A Nanobody on a Helix-and-Strand Face of a Bacterial Pyrophosphokinase

The surface considered here is a shallow, mostly nonpolar patch where a helix lies beside a strand, with charged residues around its rim. It belongs to bacterial 2-amino-4-hydroxy-6-hydroxymethyldihydropteridine pyrophosphokinase, an enzyme of folate synthesis, and the binder covering it is a nanobody. Structures and rankings alike were computed; nothing here was measured in a laboratory. To rank better means only that tighter binding was predicted.

Target sequence: MEKVFIGVGSNLKNRVMNILKAIKMIEKKINIEKISSFIETEPEEGVKGDKFLNGVISGKTSLSPENLLAFLKEIEVKIGRPIDHPKGDARVIDLDILFYGKKIIKKKNLEIPHPKFRKRIFVLKPFSEIEPDFKDPLTGKKISIIYRELKNENPGENRRC

Starting nanobody: QVQLQESGGGLVQAGGSLRLSCAASGTISSIKAMGWYRQAPGKERELVAGIYIYNLKVYADSVKGRFTISRDNAKNTVYLQMNSLKPEDTAVYYCAVSLGALELYSEDVAYWGQGTQVTVSS

Predicted structure:
């Protein structure tokens, strides 16, 4: 079984229920090891919906990277993406593969490690809570170091990009 | 009917610690979420931390890493451990309870505590 990290986010009303439903569905195929606390952040200007809740889940899976992606997409569909919101605005649930073991994958629809995680405080902060010593296979740096370095570049900021 | 008893506020120097408590009594089986709001003079109330069913915890970004919410289910008490306190943490802290909605949006809070003052001096 491979170690995996999943980013979890929601910014539509009933966000806690959406997150709890997602976790219950994830457990069906992923042996969850740790769940971070979630942080609430203001949406960026122009982003519709409530404040974001963001957290990170660690676990182990026997799913391939491609099947893991398909499984997480299925969960997003089942919990729902509201039809009455334009694409890319508000999210009922957003599930991202952050890491799949130490694999580096760059395909059209699947990029691991997640390409944007190193610039996302709302990922790094909860990730550092549960696995501060995990090493990024691309940079060799611990998550805690990546978080500290980004925090020093943008003191007090918390953005979703 | 839920009754809330808050305690633990006070005056502390910057860098210090306080622990707030909120004990719930009455019809407590209907409680879905408990947490803390704070309100500084001239500002809106803001969520500080919440603890939900299945022990899911949420924090405001400004306090994450300094504050810890916890619950003693045997005593139906929620705690807020506040470390590395700063002058900007000065506010009245309110215990908050939600029954029907799982969120602690201020408009969905069913019961508020009376508030406890936290003052952080430089």
């Amino acid at each position: 079984m491979e170690k995996v990290f999943i980013g979890v986010g929601s910014n539509l009303k009933n966000r806690v229920m959406n997150i709890l439903k997602a976790i219950k569905m994830i457990e069906k195929k992923i042996n969850i090891e740790k769940i971070s606390s979630f942080i609430e952040t203001e949406p960026e200007e122009g982003v519709k919906g409530d404040k974001f809740l963001n957290g990170v889940i660690s676990g182990k899976t026997s799913l391939s990277p491609e099947n893991l992606l398909a499984f997480l997409k299925e969960i997003e569909v089942k919990i729902g993406r509201p039809i009455d919101h334009p694409k890319g605005d508000a999210r009922v649930i957003d599930l991202d593969i952050l890491f799949y073991g130490k694999k580096i994958i760059k395909k059209k629809n699947l990029e691991i490690p997640h390409p944007k995680f190193r610039k996302r405080i709302f990922v790094l902060k909860p990730f550092s809570e549960i696995e501060p010593d995990f090493k990024d296979p691309l940079t060799g740096k611990k998550i805690s170091i990546i978080y500290r370095e980004l925090k020093n570049e943008n003191p007090g900021e918390n953005r979703r990009c | 009917q839920v009754q809330l008893q808050e305690s633990g506020g006070g005056l502390v120097q910057a860098g210090g610690s306080l622990r707030l408590s909120c004990a719930a009594s009455g019809t407590i089986s209907s409680i879905k979420a408990m947490g803390w709001y704070r309100q500084a003079p001239g500002k809106e109330r803001e969520l500080v931390a919440g603890i939900y069913i299945y022990n899911l915890k949420v924090y405001a970004d400004s306090v994450k890493g300094r504050f810890t919410i916890s619950r003693d289910n045997a005593k139906n008490t929620v705690y807020l451990q506040m470390n590395s306190l700063k002058p900007e943490d000065t506010a009245v802290y309110y215990c908050a309870v939600s029954l029907g909605a799982l969120e602690l949006y201020s408009e969905d809070v069913a019961y508020w505590g009376q508030g406890t003052q936290v003052t952080v001096s430089s």

Numbering is sequential along each chain, not an antibody scheme. On the target, V16, M17, L20 and I23 form the helix's greasy stripe, with R15, K24 and E27 as its charged neighbors. The strand contributes F38, I39 and E40, and L53 adds another nonpolar spot. In the starting model, the nanobody's CDR2 lay across this patch: Y52 and L56 touched V16, I53 and Y54 touched L20, V58 touched L53, and K57 and Y59 paired with the strand, backbone to backbone. From CDR3, E103 and Y105 reached the target's R15. Each mutant below is compared with the parent, the best design up to that point.

1. The first mutant carried A33->D in CDR1 with L99->E and L104->F in CDR3. None of the three old residues had a steady contact with the target. The mutant ranked about level with the parent, which was kept. F104 now lay against the target's E40 and L53, while D33 and E99 touched nothing steadily. Elsewhere, the nanobody's Y54 gained contact with K24 and an H-bond to E27. An aromatic ring plausibly suits nonpolar L53, but the added contacts brought no predicted advantage.

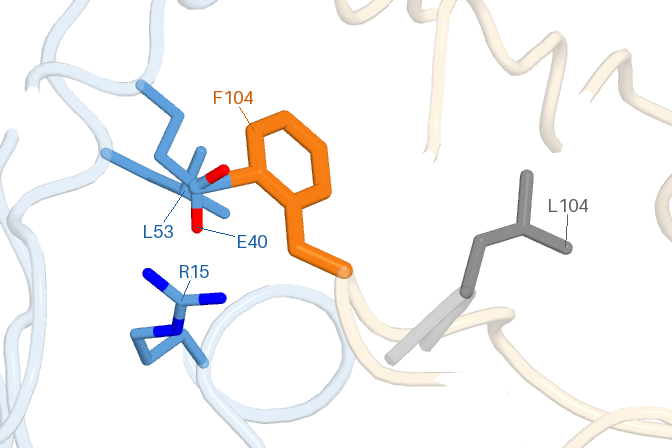
Close-up of L104->F, with the old side chain in gray, the new one in orange, and the target's R15, E40 and L53 in blue. In every panel, a dashed line is a polar contact in that particular model; the discussion ignores those that don't recur across predictions.

2. Next came Y52->G and Y59->R in CDR2, together with E103->P in CDR3. In the parent, Y52 packed against the target's V16; Y59 touched S37 and paired with the backbone of F38 and E40; E103 contacted N14, R15 and V16, with a salt bridge to R15 and H-bonds to the backbone of R15 and V16. This mutant ranked worse, and the parent stayed. The model gave no trustworthy placement, so there are no new contacts to read. Glycine offers no side chain to cover V16 and proline has no charge for R15, which may have contributed, but the three changes cannot be separated.

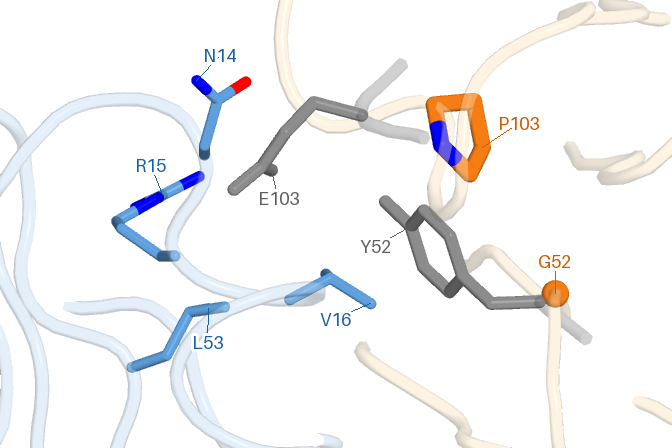
Close-up of E103->P and Y52->G, laid onto the earlier design's pose, with the target's N14, R15, V16 and L53.

3. Another triple mutant changed only CDR2: Y52->R, Y54->K and V58->F. The parent's Y52 lay on the target's V16, Y54 on L20 and V58 on L53, all nonpolar partners. The mutant ranked far worse and was dropped. Its binding position could not be modelled with confidence. A likely factor is that arginine and lysine put positive charge where the target offers greasy side chains, although the larger ring at 58 could also have played a part.

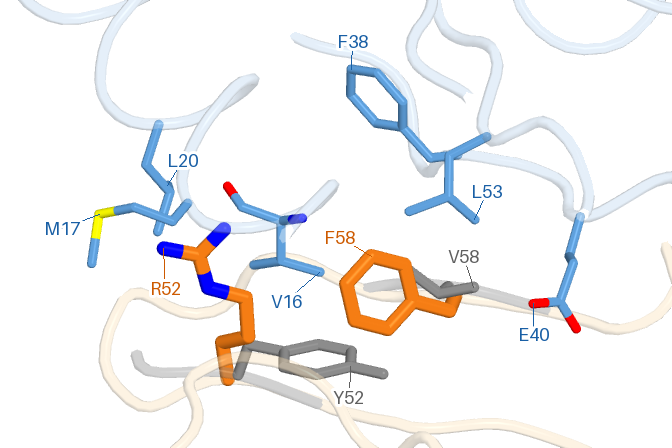
Close-up of V58->F and Y52->R, laid onto the earlier design's pose, with the target's V16, M17, L20, F38, E40 and L53.

4. Y54->S and K57->V were then made in CDR2, along with D108->N in CDR3. Y54 had packed on the target's L20, K57 had joined its backbone to that of F38, and D108 had made only slight contact with K13. The result was a far worse ranking, so the parent was retained. Again no reliable pose emerged. Serine is too small and polar to replace tyrosine's cover over L20, which is a reasonable partial explanation; the shares of the other two mutations are unknown.

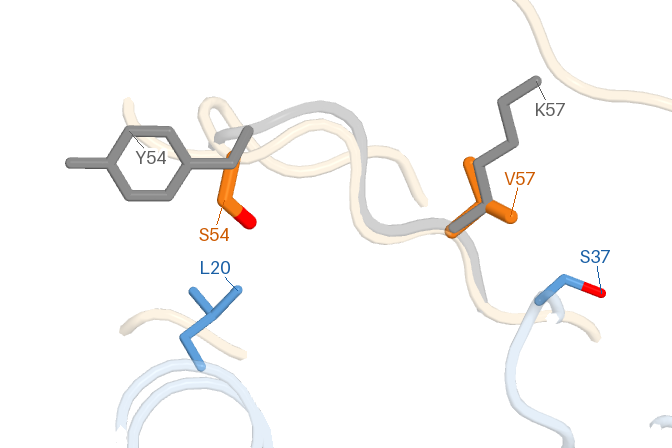
Close-up of Y54->S and K57->V, laid onto the earlier design's pose, with the target's L20 and S37.

5. The following mutant combined I53->A in CDR2 with L99->E and Y105->Q in CDR3. I53 had packed on the target's L20; L99 had no steady contact; Y105 had touched K13 and R15 and H-bonded to R15 and D50. It ranked better and became the new parent. On paper it had given up contacts: A53 only grazed L20, and neither E99 nor Q105 held the target steadily. In exchange, Y52 reached L20, and Y54 packed on E27 and H-bonded to it. Those gains by the two tyrosines may have outweighed the losses, but no single mutation can claim the credit.

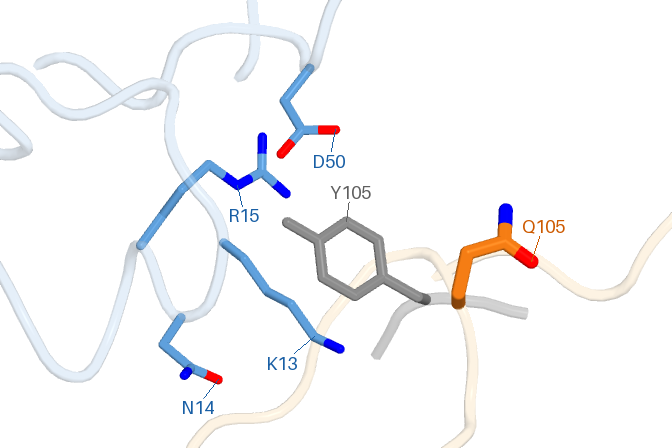
Close-up of Y105->Q, with the target's K13, N14, R15 and D50.

6. A single mutation followed, A53->Y, at the CDR2 position where alanine only grazed the target's L20. The mutant ranked worse, and alanine was kept. Yet Y53 packed on L20, K57 gained contact with S37, and E103 gained an H-bond to the backbone of V16. The listed contacts therefore point the other way from the ranking and do not explain it.

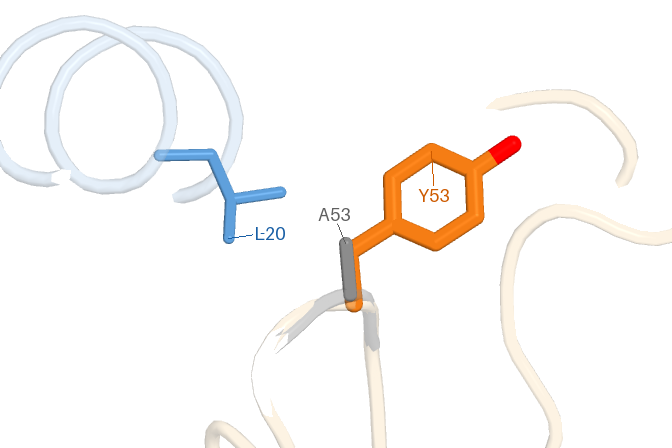
Close-up of A53->Y, with the target's L20.

7. The same alanine, with its slight touch on L20, was next replaced by a smaller nonpolar residue than tyrosine: A53->V. This mutant fell far below the parent and was not carried forward. V53 did pack on the target's L20, and E103 again gained an H-bond to the backbone of V16. Extra greasy contact at this position evidently did not translate into a better prediction, and the contacts do not show why.

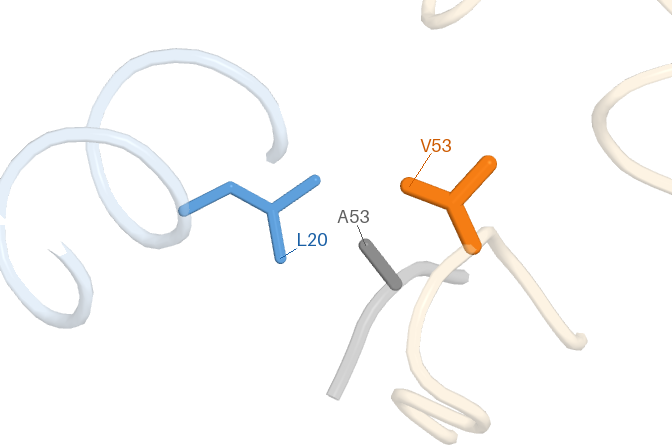
Close-up of A53->V in this parent, with the target's L20.

8. Three CDR2 tyrosines changed together in Y52->A, Y54->H and Y59->L. In the parent, Y52 covered the target's V16 and L20; Y54 packed on I23, K24 and E27 and H-bonded to E27; Y59 touched S37 and paired with the backbone of F38. The mutant ranked far worse, leaving the parent in place. No dependable pose was found. The simplest inference is the loss of broad aromatic side chains that can cover nonpolar residues while still offering a polar group, though the trial does not say which tyrosine mattered most.

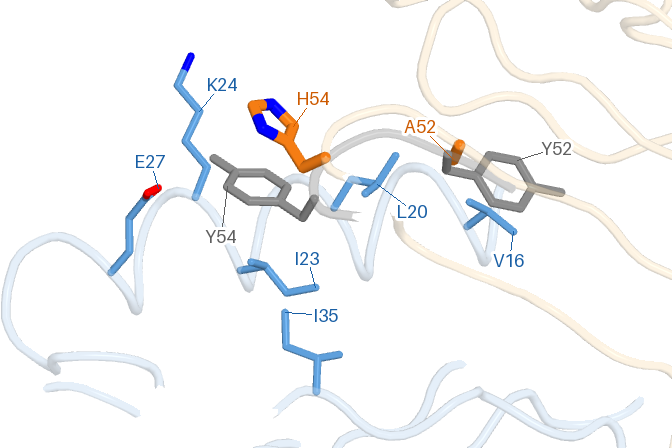
Close-up of Y54->H and Y52->A, laid onto the earlier design's pose, with the target's V16, L20, I23, K24, E27 and I35.

9. Attention now moves to CDR3, with A101->V, L104->F and D108->G. A101 had packed on the target's V16 and M17, L104 on E40, and D108 had no steady contact. The mutant ranked better and became the parent. V101 kept the same two partners, F104 added L53 to E40, and G108 remained clear of the target. More nonpolar surface at 101 and 104 fits this greasy patch, but L104->F had made no difference in its earlier company, so the gain belongs to the set.

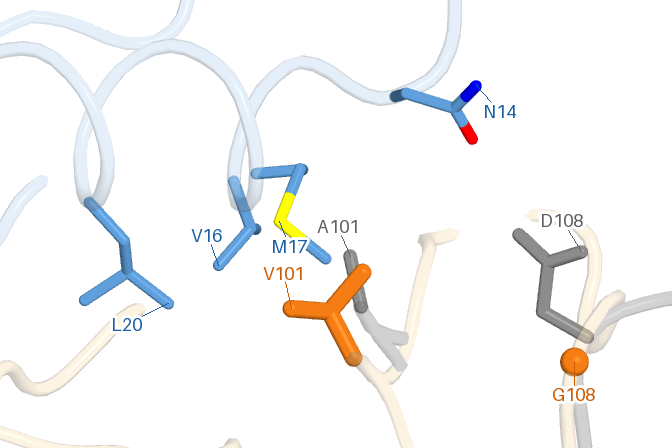
Close-up of A101->V and D108->G, with the target's N14, V16, M17 and L20.

10. A53->I, V101->A and L102->I were combined next. A53 grazed the target's L20, V101 packed on V16 and M17, and L102 brushed V16. The outcome was far worse, and the parent stood. I53 packed on L20, but A101 only grazed M17 and I102 held nothing steadily. Y59 and D61 gained backbone pairing with E40, and D61 also touched T41; meanwhile Y52 lost L20, and Y54 lost both I23 and its H-bond to E27. Weaker nonpolar cover from CDR3 and the tyrosines is a plausible cause, shared among three mutations.

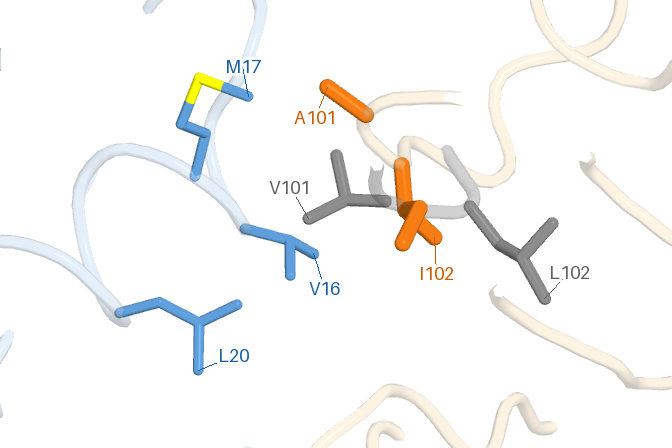
Close-up of V101->A and L102->I, with the target's V16, M17 and L20.

11. A53->V was then tested alone in the newer parent, where A53 still made only light contact with L20. It ranked far worse, as it had in the older background, and was set aside. V53 packed on the target's L20, with no other listed change. The contacts again fail to account for the drop, but its recurrence strengthens the case against valine here.

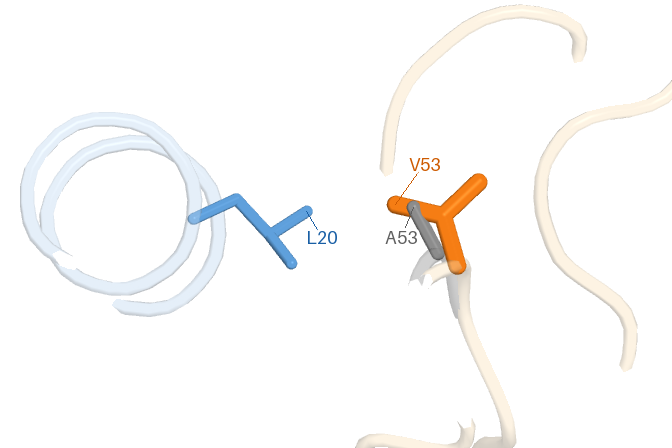
Close-up of A53->V in the newer parent, with the target's L20.

12. This mutant joined A53->S to V101->A and F104->L. The parent residues grazed L20, packed on V16 and M17, and packed on E40 and L53, respectively. It ranked far worse and was rejected. S53 still grazed the target's L20, but A101 kept only M17 and L104 held nothing steadily; Y59 gained backbone pairing with E40. The reduced nonpolar cover from CDR3 may explain part of the fall, while the effect of serine cannot be isolated.

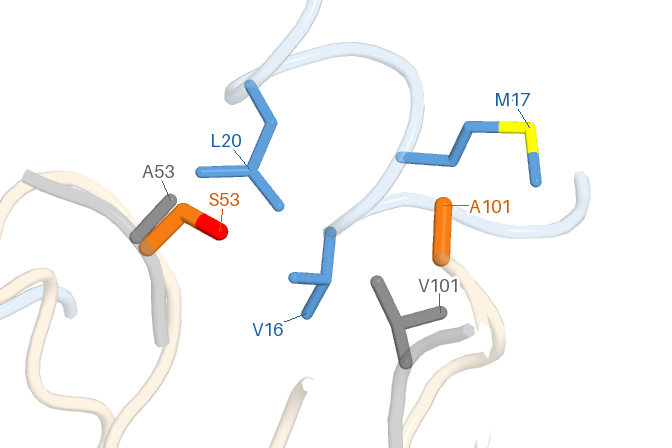
Close-up of V101->A and A53->S, with the target's V16, M17 and L20.

13. V101->K, made alone, exchanged the nonpolar residue resting on the target's V16 and M17 for a long, charged one. The mutant ranked worse, so valine remained. K101 made no steady contact, and V58 lost its hold on L53. Lysine's charge is probably poorly matched to these two nonpolar neighbors.

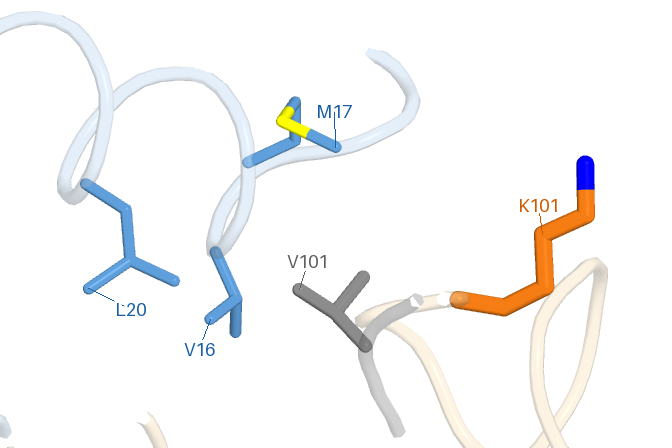
Close-up of V101->K, with the target's V16, M17 and L20.

14. S106->T added one methyl group to a CDR3 residue that had no steady contact with the target. This mutant ranked better and took over as parent. T106 itself still touched nothing, but L56 gained I23, V58 gained V16, and Y59 gained I39. K64 lost its H-bond to S37 and its salt bridge with E129. The effect must be indirect, perhaps through the loop's shape, and the contacts do not reveal how.

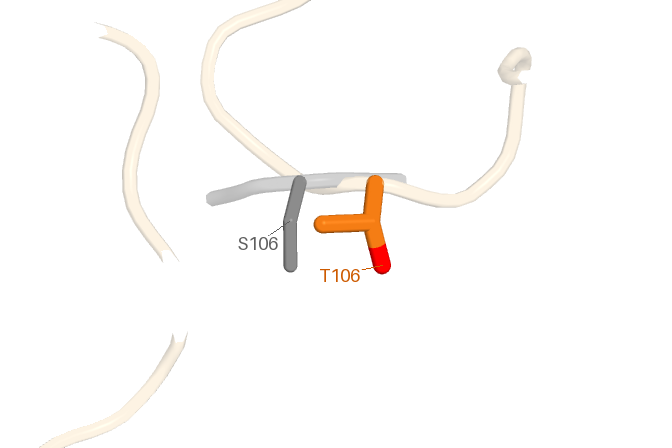
Close-up of S106->T, with no target residue near enough to be drawn.

15. E103->L replaced the CDR3 glutamate that packed on the target's N14 and V16 and H-bonded to the backbone of R15, V16 and M17. The mutant ranked far worse, and glutamate was retained. L103 kept only its contact with N14. A nonpolar side chain cannot form those H-bonds, which is the likely reason for the fall.

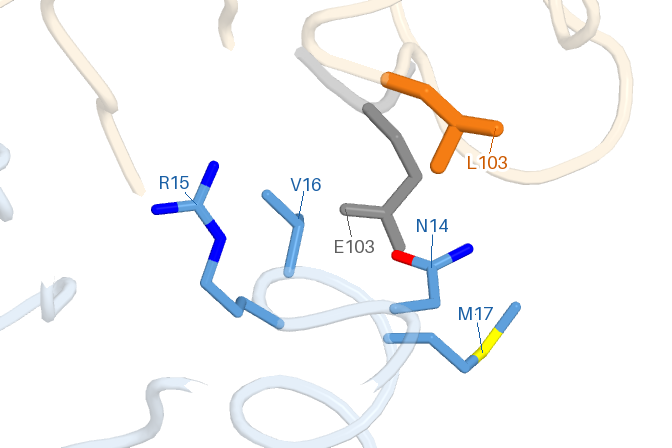
Close-up of E103->L, with the target's N14, R15, V16 and M17.

16. E103->D kept the negative charge but shortened the side chain that made those same contacts and backbone H-bonds. It too ranked far worse, and the parent was unchanged. D103 formed a salt bridge with the target's R15, and K64 regained one with E129, but the backbone H-bonds disappeared, as did L56's contact with I23, V58's with V16 and Y59's with I39. The shorter acid probably could not serve the helix backbone as glutamate did.

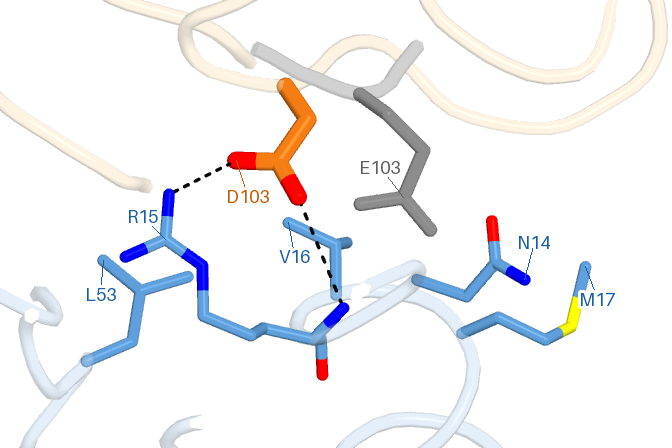
Close-up of E103->D, with the target's N14, R15, V16, M17 and L53.

The mutant from paragraph 14 was thus the overall best, ranking far better than the starting nanobody. It differs from the start by I53->A, L99->E, A101->V, L104->F, Y105->Q, S106->T and D108->G.

Final nanobody: QVQLQESGGGLVQAGGSLRLSCAASGTISSIKAMGWYRQAPGKERELVAGIYAYNLKVYADSVKGRFTISRDNAKNTVYLQMNSLKPEDTAVYYCAVSEGVLEFQTEGVAYWGQGTQVTVSS

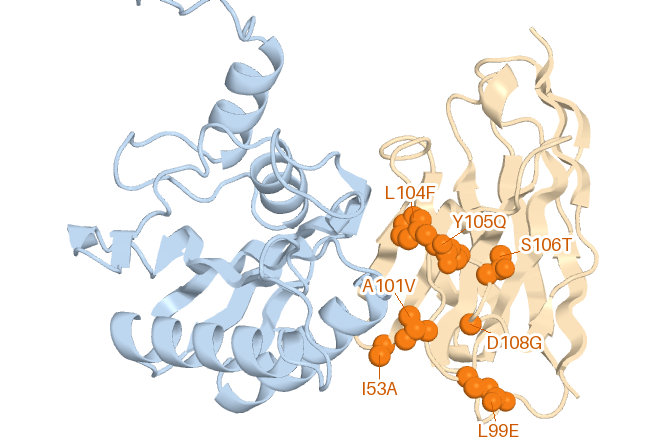
The whole final complex, with the target in pale blue, the nanobody in pale orange, and the side chains that differ from the start as orange spheres.

What this target appears to want, as far as the predictions go, is a greasy CDR2 anchored by one well-placed acid from CDR3. They favor tyrosine at 52 and 54, covering V16, L20 and I23 with an H-bond to E27, and at 59, beside S37 and I39; replacements there always ranked lower, though always in groups. L56 and V58 supply further nonpolar cover, and K57 and Y59 pair with the strand's backbone; L56 was never varied, and 57 and 58 only in company.

The clearest preference is for glutamate at 103. Leucine and aspartate each ranked far worse alone, and the aspartate result suggests that a salt bridge with R15 does not replace H-bonds to the helix backbone. At 101, a modest nonpolar residue such as valine suits V16 and M17; lysine is best avoided, and alanine fared poorly, though only in combinations. Phenylalanine at 104 reaches L53, but its own benefit is unproven.

At 53 the predictions favor small alanine over valine or tyrosine, even though both touched L20 more. More contact is therefore not a safe guide by itself, and a residue that touches nothing, like T106, can still matter.